# Shaping an antibody against the Ras-associating domain of RapGEF2

The surface covered by this antibody lay mostly on the β-strands of the Ras-associating domain of human Rap guanine nucleotide exchange factor 2. It mixed aliphatic and aromatic side chains with arginines, beside a glutamate on a neighbouring helix.

Target sequence: PDQVLRVFKADQQSRYIMISKDTTAKEVVIQAIREFAVTATPDQYSLCEVSVTPEGVIKQRRLPDQLSKLADRIQLSGRYYLKNNME

Starting antibody Fv: VH: QVQLVQSGAEVKKPGASVKVSCKAFGYTDNKSLMHWVRQAPGQGLEWVGWIFEASDVTNYAQKFQGRVTMTRDTSISTAYMELSRLRSDDTAVYYCARDNPSYGPFDIWGQGTMVTVSS VL: DIQMTQSPSSVSASVGDRVTIACRASESVFNYVNWYQQRPGKAPQLLIYAASKLQSGVPSRFSGSGSGTDFTLTINSLQPEDFATYYCQQGAILLWTFGGGTKLEIK

In silico complex, binder last:
Amino acid sequence: PDQVLRVFKADQQSRYIMISKDTTAKEVVIQAIREFAVTATPDQYSLCEVSVTPEGVIKQRRLPDQLSKLADRIQLSGRYYLKNNME
Amino acid sequence: QVQLVQSGAEVKKPGASVKVSCKAFGYTDNKSLMHWVRQAPGQGLEWVGWIFEASDVTNYAQKFQGRVTMTRDTSISTAYMELSRLRSDDTAVYYCARDNPSYGPFDIWGQGTMVTVSS
Amino acid sequence: DIQMTQSPSSVSASVGDRVTIACRASESVFNYVNWYQQRPGKAPQLLIYAASKLQSGVPSRFSGSGSGTDFTLTINSLQPEDFATYYCQQGAILLWTFGGGTKLEIK
Repeated sequence: PDQVLRVFKADQQSRYIMISKDTTAKEVVIQAIREFAVTATPDQYSLCEVSVTPEGVIKQRRLPDQLSKLADRIQLSGRYYLKNNME
Repeated sequence: QVQLVQSGAEVKKPGASVKVSCKAFGYTDNKSLMHWVRQAPGQGLEWVGWIFEASDVTNYAQKFQGRVTMTRDTSISTAYMELSRLRSDDTAVYYCARDNPSYGPFDIWGQGTMVTVSS
Repeated sequence: DIQMTQSPSSVSASVGDRVTIACRASESVFNYVNWYQQRPGKAPQLLIYAASKLQSGVPSRFSGSGSGTDFTLTINSLQPEDFATYYCQQGAILLWTFGGGTKLEIK
């Protein structure tokens, strides 16, 4: 079934993005660019996942463009950012 | 100005269902979650679930899984919460509340709908 | 489920006092904590979101702080209209939970 992903940008504004089981990280970037009205091409941005391990360590990971099944990752208590590749 | 107006009070018997409506005014986008929150008399706030106003995507608190259904009718800017197999401890005021992350979560609340379940 | 433990359950204070209310999450919620005020017979009203951001129209005597698991709401120089019940809330994974509430009463 479909799910909702909350995607942030650097200034901590966020948007709700609808995702399905097959929605890729790149497709989220495309939709987030649209929702934030950012003037850019999708190649300029990545979806970045910030998570906390059980030990309390904060991890940041730029997700591969083709990664799907993002709803399963939400259940691991992560935060998602639209990240400019040049930053 | 944004406003949420809920349907009127309901009195129900155990085993029945209730459907509460929440109509939005002054809204120009549908990128919000609509939450439902209840409060039993003299008690705290309890989150029931949300529906994404752009679609049929929902998420419910585990306690309500299988008994609650949230729906929407975008043509009249209205969200609904239906709770089935009612019991006396479902007696509460039920609120709808908007969540658009651009404007603050739960920034606008409806006036509340009292649902009383008694035999 | 992420539990929010709110303390104290009630506080007795005078106009002009400074009051601090605490809220602890059972696991990290980053900064996804909001604070609400509820007056008797009224719907709750948002005061603070994202742990520390003041909602538009809320007096500056309200402030919030914290991240991870430990959060506080502070009210500086209490006014008569501040005597109400206060709730913390987390929403880290789009599953929301409220703290048990803190009733702030006039001494």

Numbering is sequential along each chain shown. Antibody residues are marked HC (heavy chain) or LC (light chain), and unmarked residues are the target's. All structures and outcomes were computed predictions, untested by experiment.

At the start, the HC loops covered Val4, Tyr16 and Met18, while the LC loops reached toward Phe8, Val52 and Arg79.

## The light-chain loops and their heavy-chain neighbours

The first design, LC G91S, replaced a CDR-L3 glycine that had no steady target contact. Predicted binding was probably reduced. The serine formed a backbone hydrogen bond with Arg6, but HC Val57 lost Gln3, Val4 and Met18, suggesting a cost elsewhere in the interface.

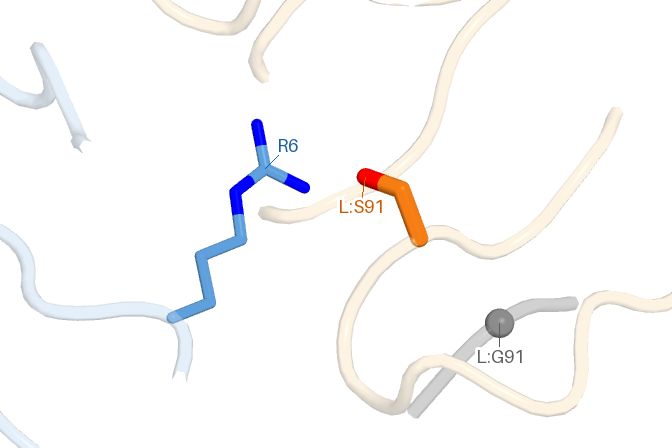
LC G91S near Arg6, with the old side chain in gray, the new in orange and target residues in blue. Here and below, any dashes link polar atoms that lie close in one sampled model; the text counts only contacts that most of the models share.

LC Y32W/I93Y changed a tyrosine that touched Phe8 and hydrogen-bonded to Arg79, and an isoleucine resting on Ser77. Predicted binding was essentially unchanged. The tryptophan kept both neighbours without the hydrogen bond, while the new tyrosine reached Ser77 and Gly78, perhaps an even trade.

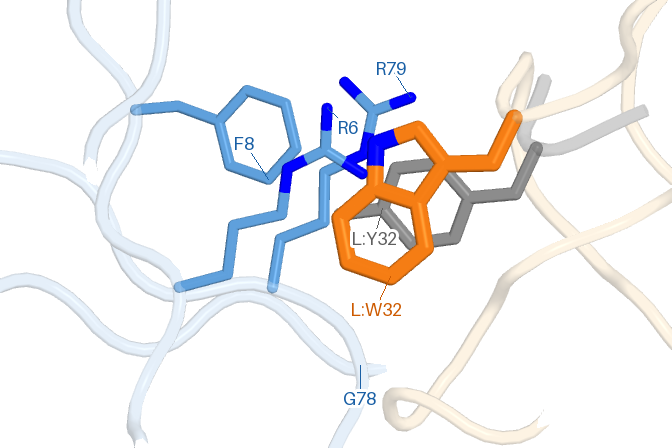
LC Y32W with Arg6, Phe8, Gly78 and Arg79.

HC P101D/LC F30M replaced a proline lying against Ser14 and Tyr16 and a phenylalanine against Ser51 and Val52. The modelled interaction held level. The aspartate made backbone hydrogen bonds with Ser14 and a salt bridge with Arg15, and the methionine met Val52 and Arg79. These polar gains may only have repaid the lost ring contacts.

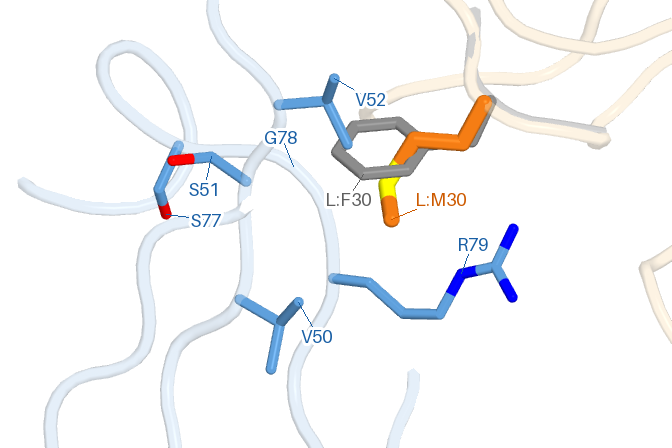
LC F30M with Ser51, Val52 and Arg79.

LC A92S/I93T altered an alanine with no steady partner and the isoleucine on Ser77. The modelled interaction got slightly stronger, and this design became the current lead. The serine hydrogen-bonded to Arg79, which the threonine only grazed, and LC Glu27 gained a salt bridge to the same arginine. Small polar groups plausibly suited its surroundings, though neither substitution was tested alone.

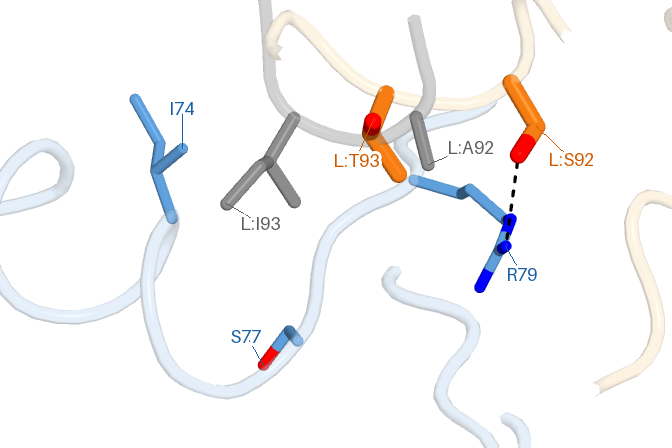
LC A92S/I93T with Ile74, Ser77 and Arg79.

## CDR-H2, the target's N-terminal region and the light-chain flank

HC F52I/LC F30K removed two aromatic rings, the first contacting Val4 and Tyr16, the second Val50, Val52, Ile58 and Arg79. Predicted binding was sharply reduced. The complex could not be modelled reliably, so lost ring packing and repulsion between lysine and Arg79 remained only possible causes.

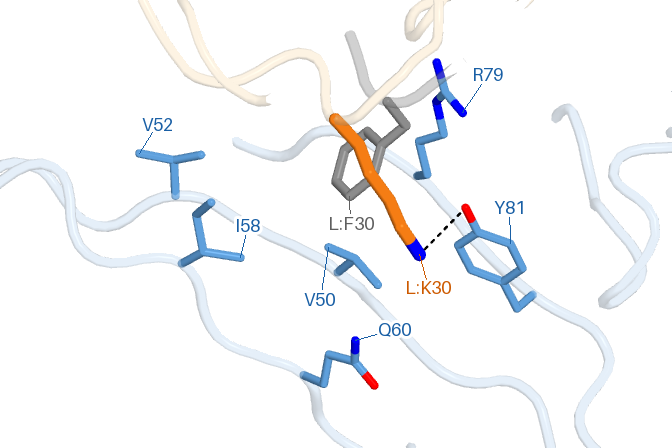
LC F30K with Val50, Val52, Ile58 and Arg79.

HC V57Y/LC N31Y enlarged a valine sitting on Asp2, Gln3 and Val4 and an asparagine that skimmed Gln12. Predicted binding stayed about the same. HC Tyr57 touched Pro1 and hydrogen-bonded to Gln3, and LC Tyr31 leaned on Gln12, possibly offsetting the valine's lost contacts.

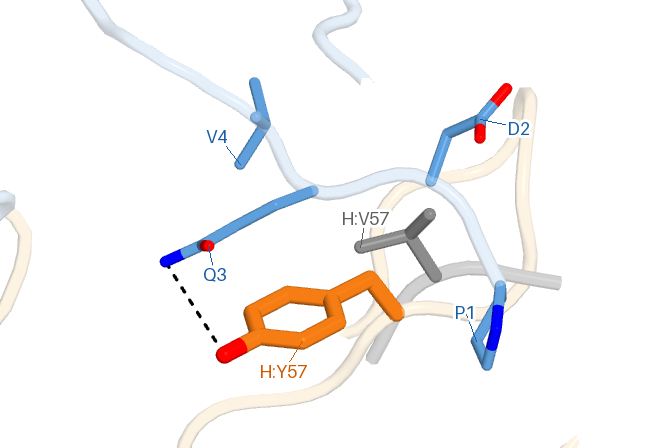
HC V57Y with Pro1, Asp2, Gln3 and Val4.

HC S55V made a serine beside Met18 hydrophobic. The modelled interaction was much as before. Valine touched the same methionine, suggesting that either small side chain served there.

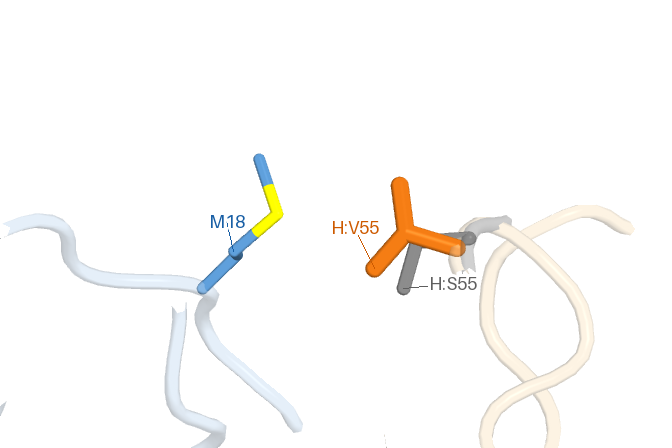
HC S55V beside Met18.

HC M34I/LC G91A changed a methionine without steady target contact and the glycine whose backbone, in the current lead, hydrogen-bonded to Arg6. Predicted binding hardly moved. Neither new residue engaged the target consistently, and the antibody shifted, bringing HC Pro101 onto Arg6 and breaking the LC Glu27 salt bridge. The gains and losses may have cancelled.

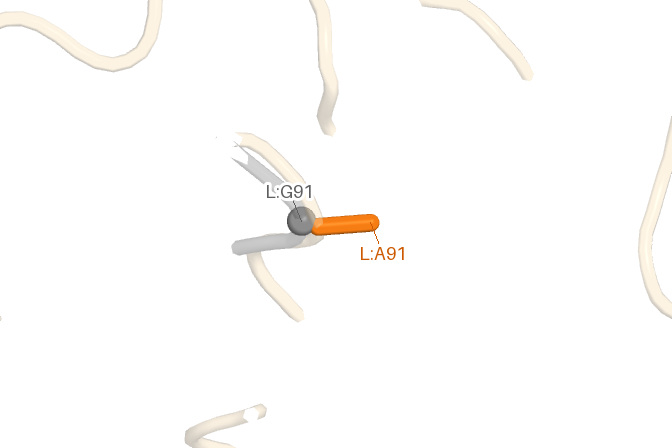
LC G91A, with the previous antibody overlaid on the new pose.

HC V57H replaced just the valine on Asp2, Gln3 and Val4. The modelled interaction got weaker. Histidine hydrogen-bonded to Gln3 and kept Val4 but lost Asp2, and LC Trp96 left Tyr16. Since tyrosine had been tolerated here, also without touching Asp2, neither bulk nor that loss clearly explained the result.

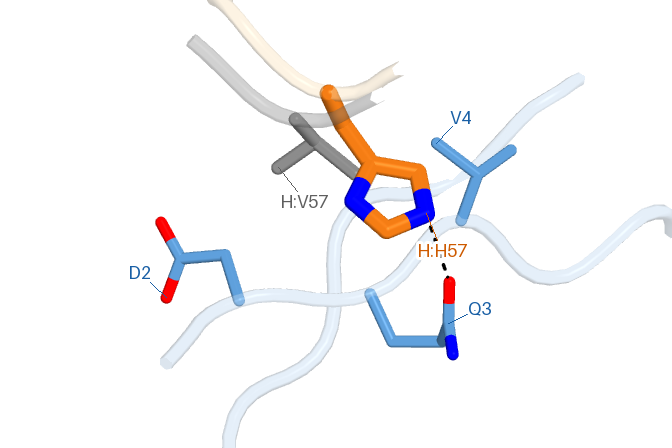
HC V57H with Asp2, Gln3 and Val4.

## Around Arg79

LC S92W/T93E exchanged the serine hydrogen-bonded to Arg79 and the threonine that brushed it. Predicted binding was reduced. Tryptophan spread over Ser77, Gly78 and Arg79, while glutamate scarcely reached Ser77. Arg79 lost its bonds to LC Glu27, LC Ser28 and the replaced serine, so bulk probably displaced more useful polar contacts.

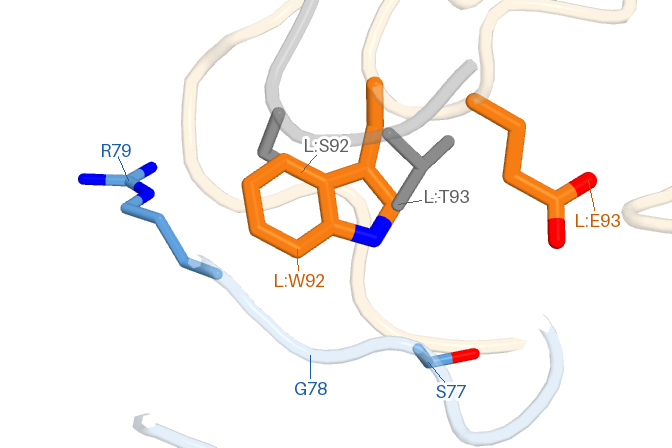
LC S92W/T93E with Ser77, Gly78 and Arg79.

LC Y32N shortened the tyrosine that now lay on Phe8 and hydrogen-bonded to Tyr81. Predicted binding was improved, and the substitution joined the current lead. Both LC Asn32 and LC Asn31 hydrogen-bonded to Arg79, which gave up its bonds to LC Glu27 and LC Ser28. The compact amide likely fitted against the arginine better than an aromatic ring had.

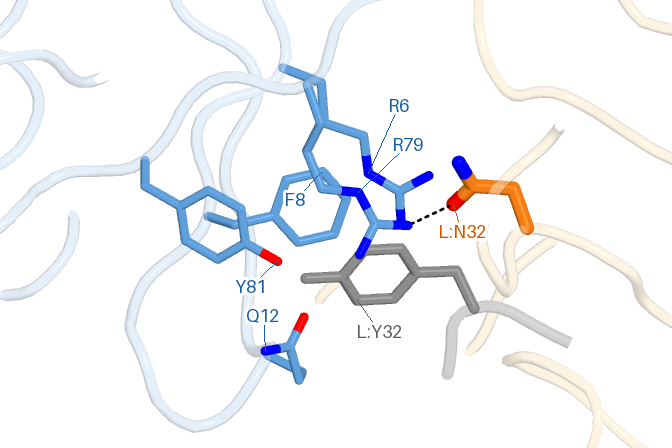
LC Y32N with Phe8, Arg79 and Tyr81.

LC E27S/F30I changed a glutamate now hydrogen-bonded to Ser77 and the phenylalanine spanning Val50, Ser51, Val52 and Arg79. The modelled interaction remained comparable. The serine had no steady partner and the isoleucine touched only Arg79, implying that the wider contacts were dispensable.

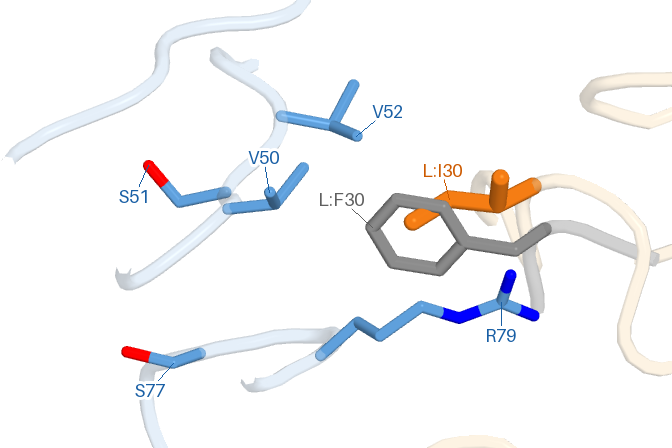
LC F30I with Val50, Ser51, Val52 and Arg79.

HC V57M/LC F30D replaced that same phenylalanine along with the valine covering Asp2, Gln3, Val4 and Met18. The modelled interaction got far weaker, and no trustworthy arrangement of the complex emerged. A charge beside the target's valines may have been costly, but the methionine could also have contributed.

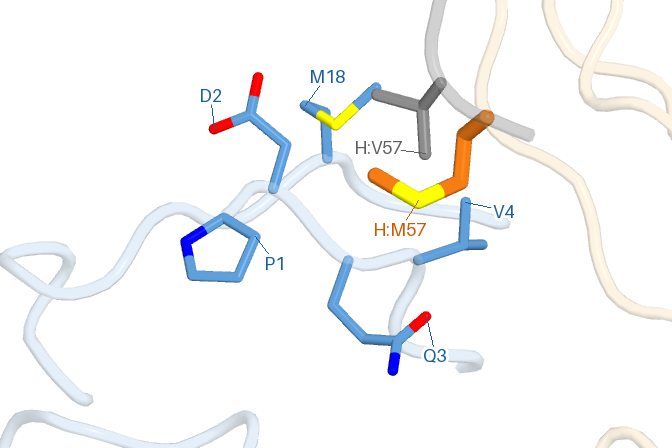
HC V57M with Asp2, Gln3, Val4 and Met18.

## CDR-H3, the Ser14 strand and the surrounding loops

HC S102G/P105D altered a serine in glancing contact with Arg15 and a proline with no steady target contact. The modelled interaction got stronger, and both substitutions were carried forward. HC Gly102 hydrogen-bonded to Ser14 backbone to backbone, the HC Pro101 backbone also bonded to Ser14, and HC Tyr103 settled on Gln13. The aspartate found no steady partner. Either substitution might have let the loop align with the strand.

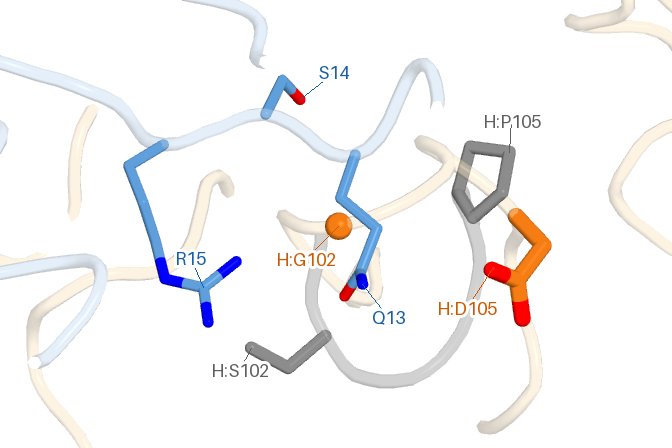
HC S102G/P105D with Gln13, Ser14 and Arg15.

HC D99L/LC F30E replaced an aspartate that lay against Tyr16 and hydrogen-bonded to it, and the phenylalanine now resting on Arg79. Predicted binding was greatly reduced. The antibody's placement was too uncertain to read contacts from, though leucine's side chain could not have kept the hydrogen bond, and LC position 30 was again charged.

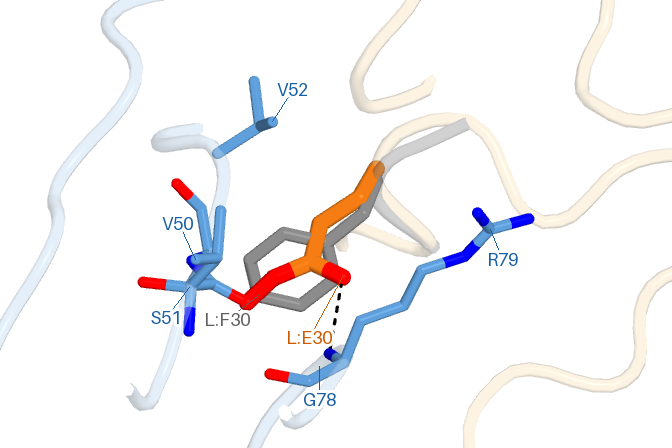
LC F30E with Val50, Val52 and Arg79, the previous antibody overlaid on the new pose.

HC D99Y/LC N32Q changed the same partner of Tyr16 and the asparagine bonded to Arg79. The modelled interaction became much weaker. Tyrosine only skimmed Arg6 and Tyr16, while glutamine touched Phe8 and Arg79 but hydrogen-bonded to Arg6. Backbone bonds to Ser14 also broke, suggesting that one or both larger residues disturbed the seating of CDR-H3.

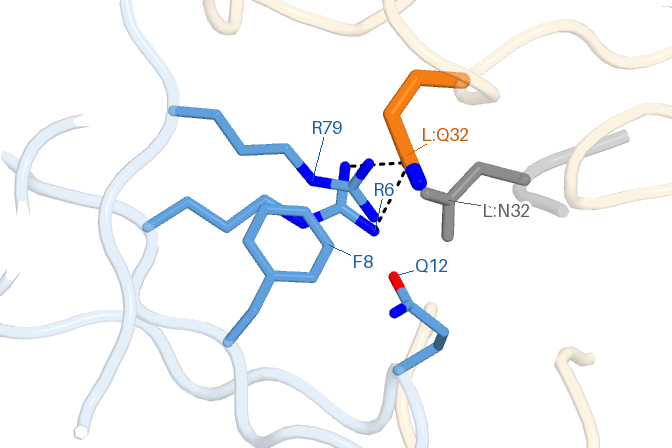
LC N32Q with Arg6, Phe8, Gln12 and Arg79.

HC V57Y/LC F30E swapped the valine on Asp2, Gln3, Val4 and Met18 and the phenylalanine on Arg79. This reduced predicted binding. Tyrosine hydrogen-bonded to Gln3, glutamate lay against Gln12, and Arg79 lost its bonds to LC Asn32 and LC Ser92. Glutamate was the likelier cause, because an earlier pairing had tolerated this tyrosine.

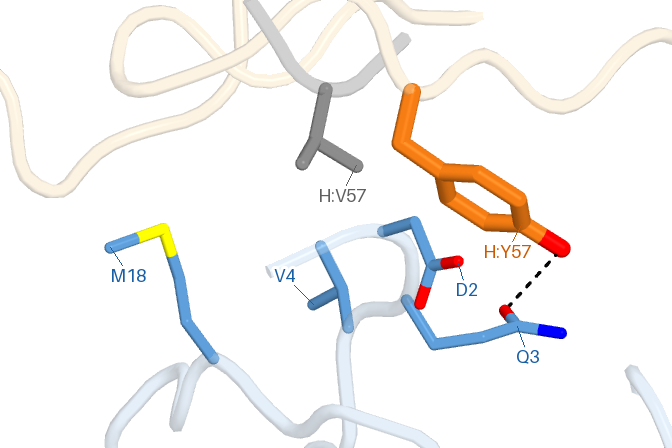
HC V57Y with Asp2, Gln3, Val4 and Met18.

HC P101R/G102S changed the proline on Tyr16 and the adjacent glycine, both bonded to Ser14 through their backbones. Predicted binding was about unchanged. Those bonds survived, so they did not appear to require glycine. Serine added hydrogen bonds to Gln13 and Arg15, perhaps offset by the new arginine's positive charge close to Arg15.

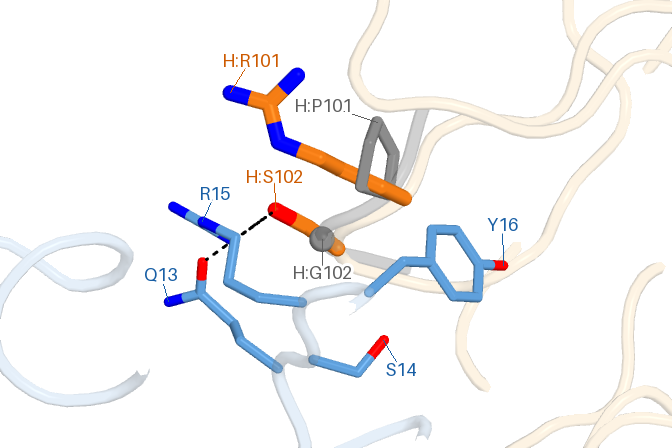
HC P101R/G102S with Gln13, Ser14, Arg15 and Tyr16.

## The whole interface

The best design combined LC Y32N/A92S/I93T with HC S102G/P105D, and its predicted binding was greatly improved over the start.

Final antibody Fv: VH: QVQLVQSGAEVKKPGASVKVSCKAFGYTDNKSLMHWVRQAPGQGLEWVGWIFEASDVTNYAQKFQGRVTMTRDTSISTAYMELSRLRSDDTAVYYCARDNPGYGDFDIWGQGTMVTVSS VL: DIQMTQSPSSVSASVGDRVTIACRASESVFNNVNWYQQRPGKAPQLLIYAASKLQSGVPSRFSGSGSGTDFTLTINSLQPEDFATYYCQQGSTLLWTFGGGTKLEIK

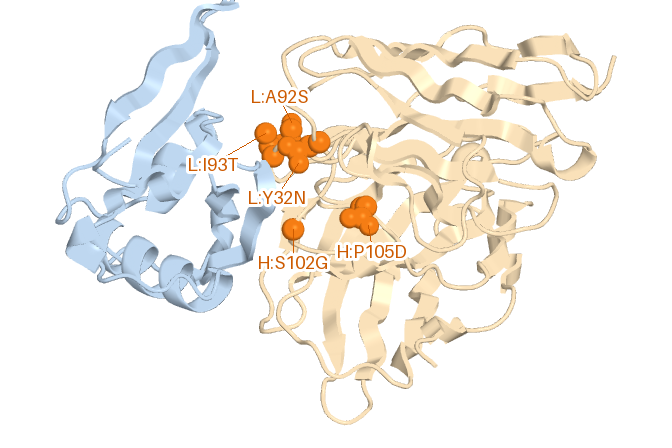
The final complex, with the target pale blue, the antibody pale orange and the substituted side chains as orange spheres.

The predictions favored a hydrophobic cover over Val4, Tyr16 and Met18, supplied by HC Leu33, HC Trp50, HC Phe52, HC Val57 and LC Leu94. Around it, HC Asp99 hydrogen-bonded to Tyr16, HC Lys31 paired with Glu35, and CDR-L3 held Arg6. They also favored a CDR-H3 backbone able to pair with Ser14, and small polar residues at LC positions 32, 92 and 93, near Arg79.

LC position 30 accepted phenylalanine, methionine or isoleucine, whereas every design with a charge there had reduced predicted binding, always alongside a second substitution. The predictions likewise argued against histidine at HC position 57, the LC S92W/T93E pair and probably LC G91S, and, on the evidence of paired substitutions, against leucine or tyrosine in place of HC Asp99.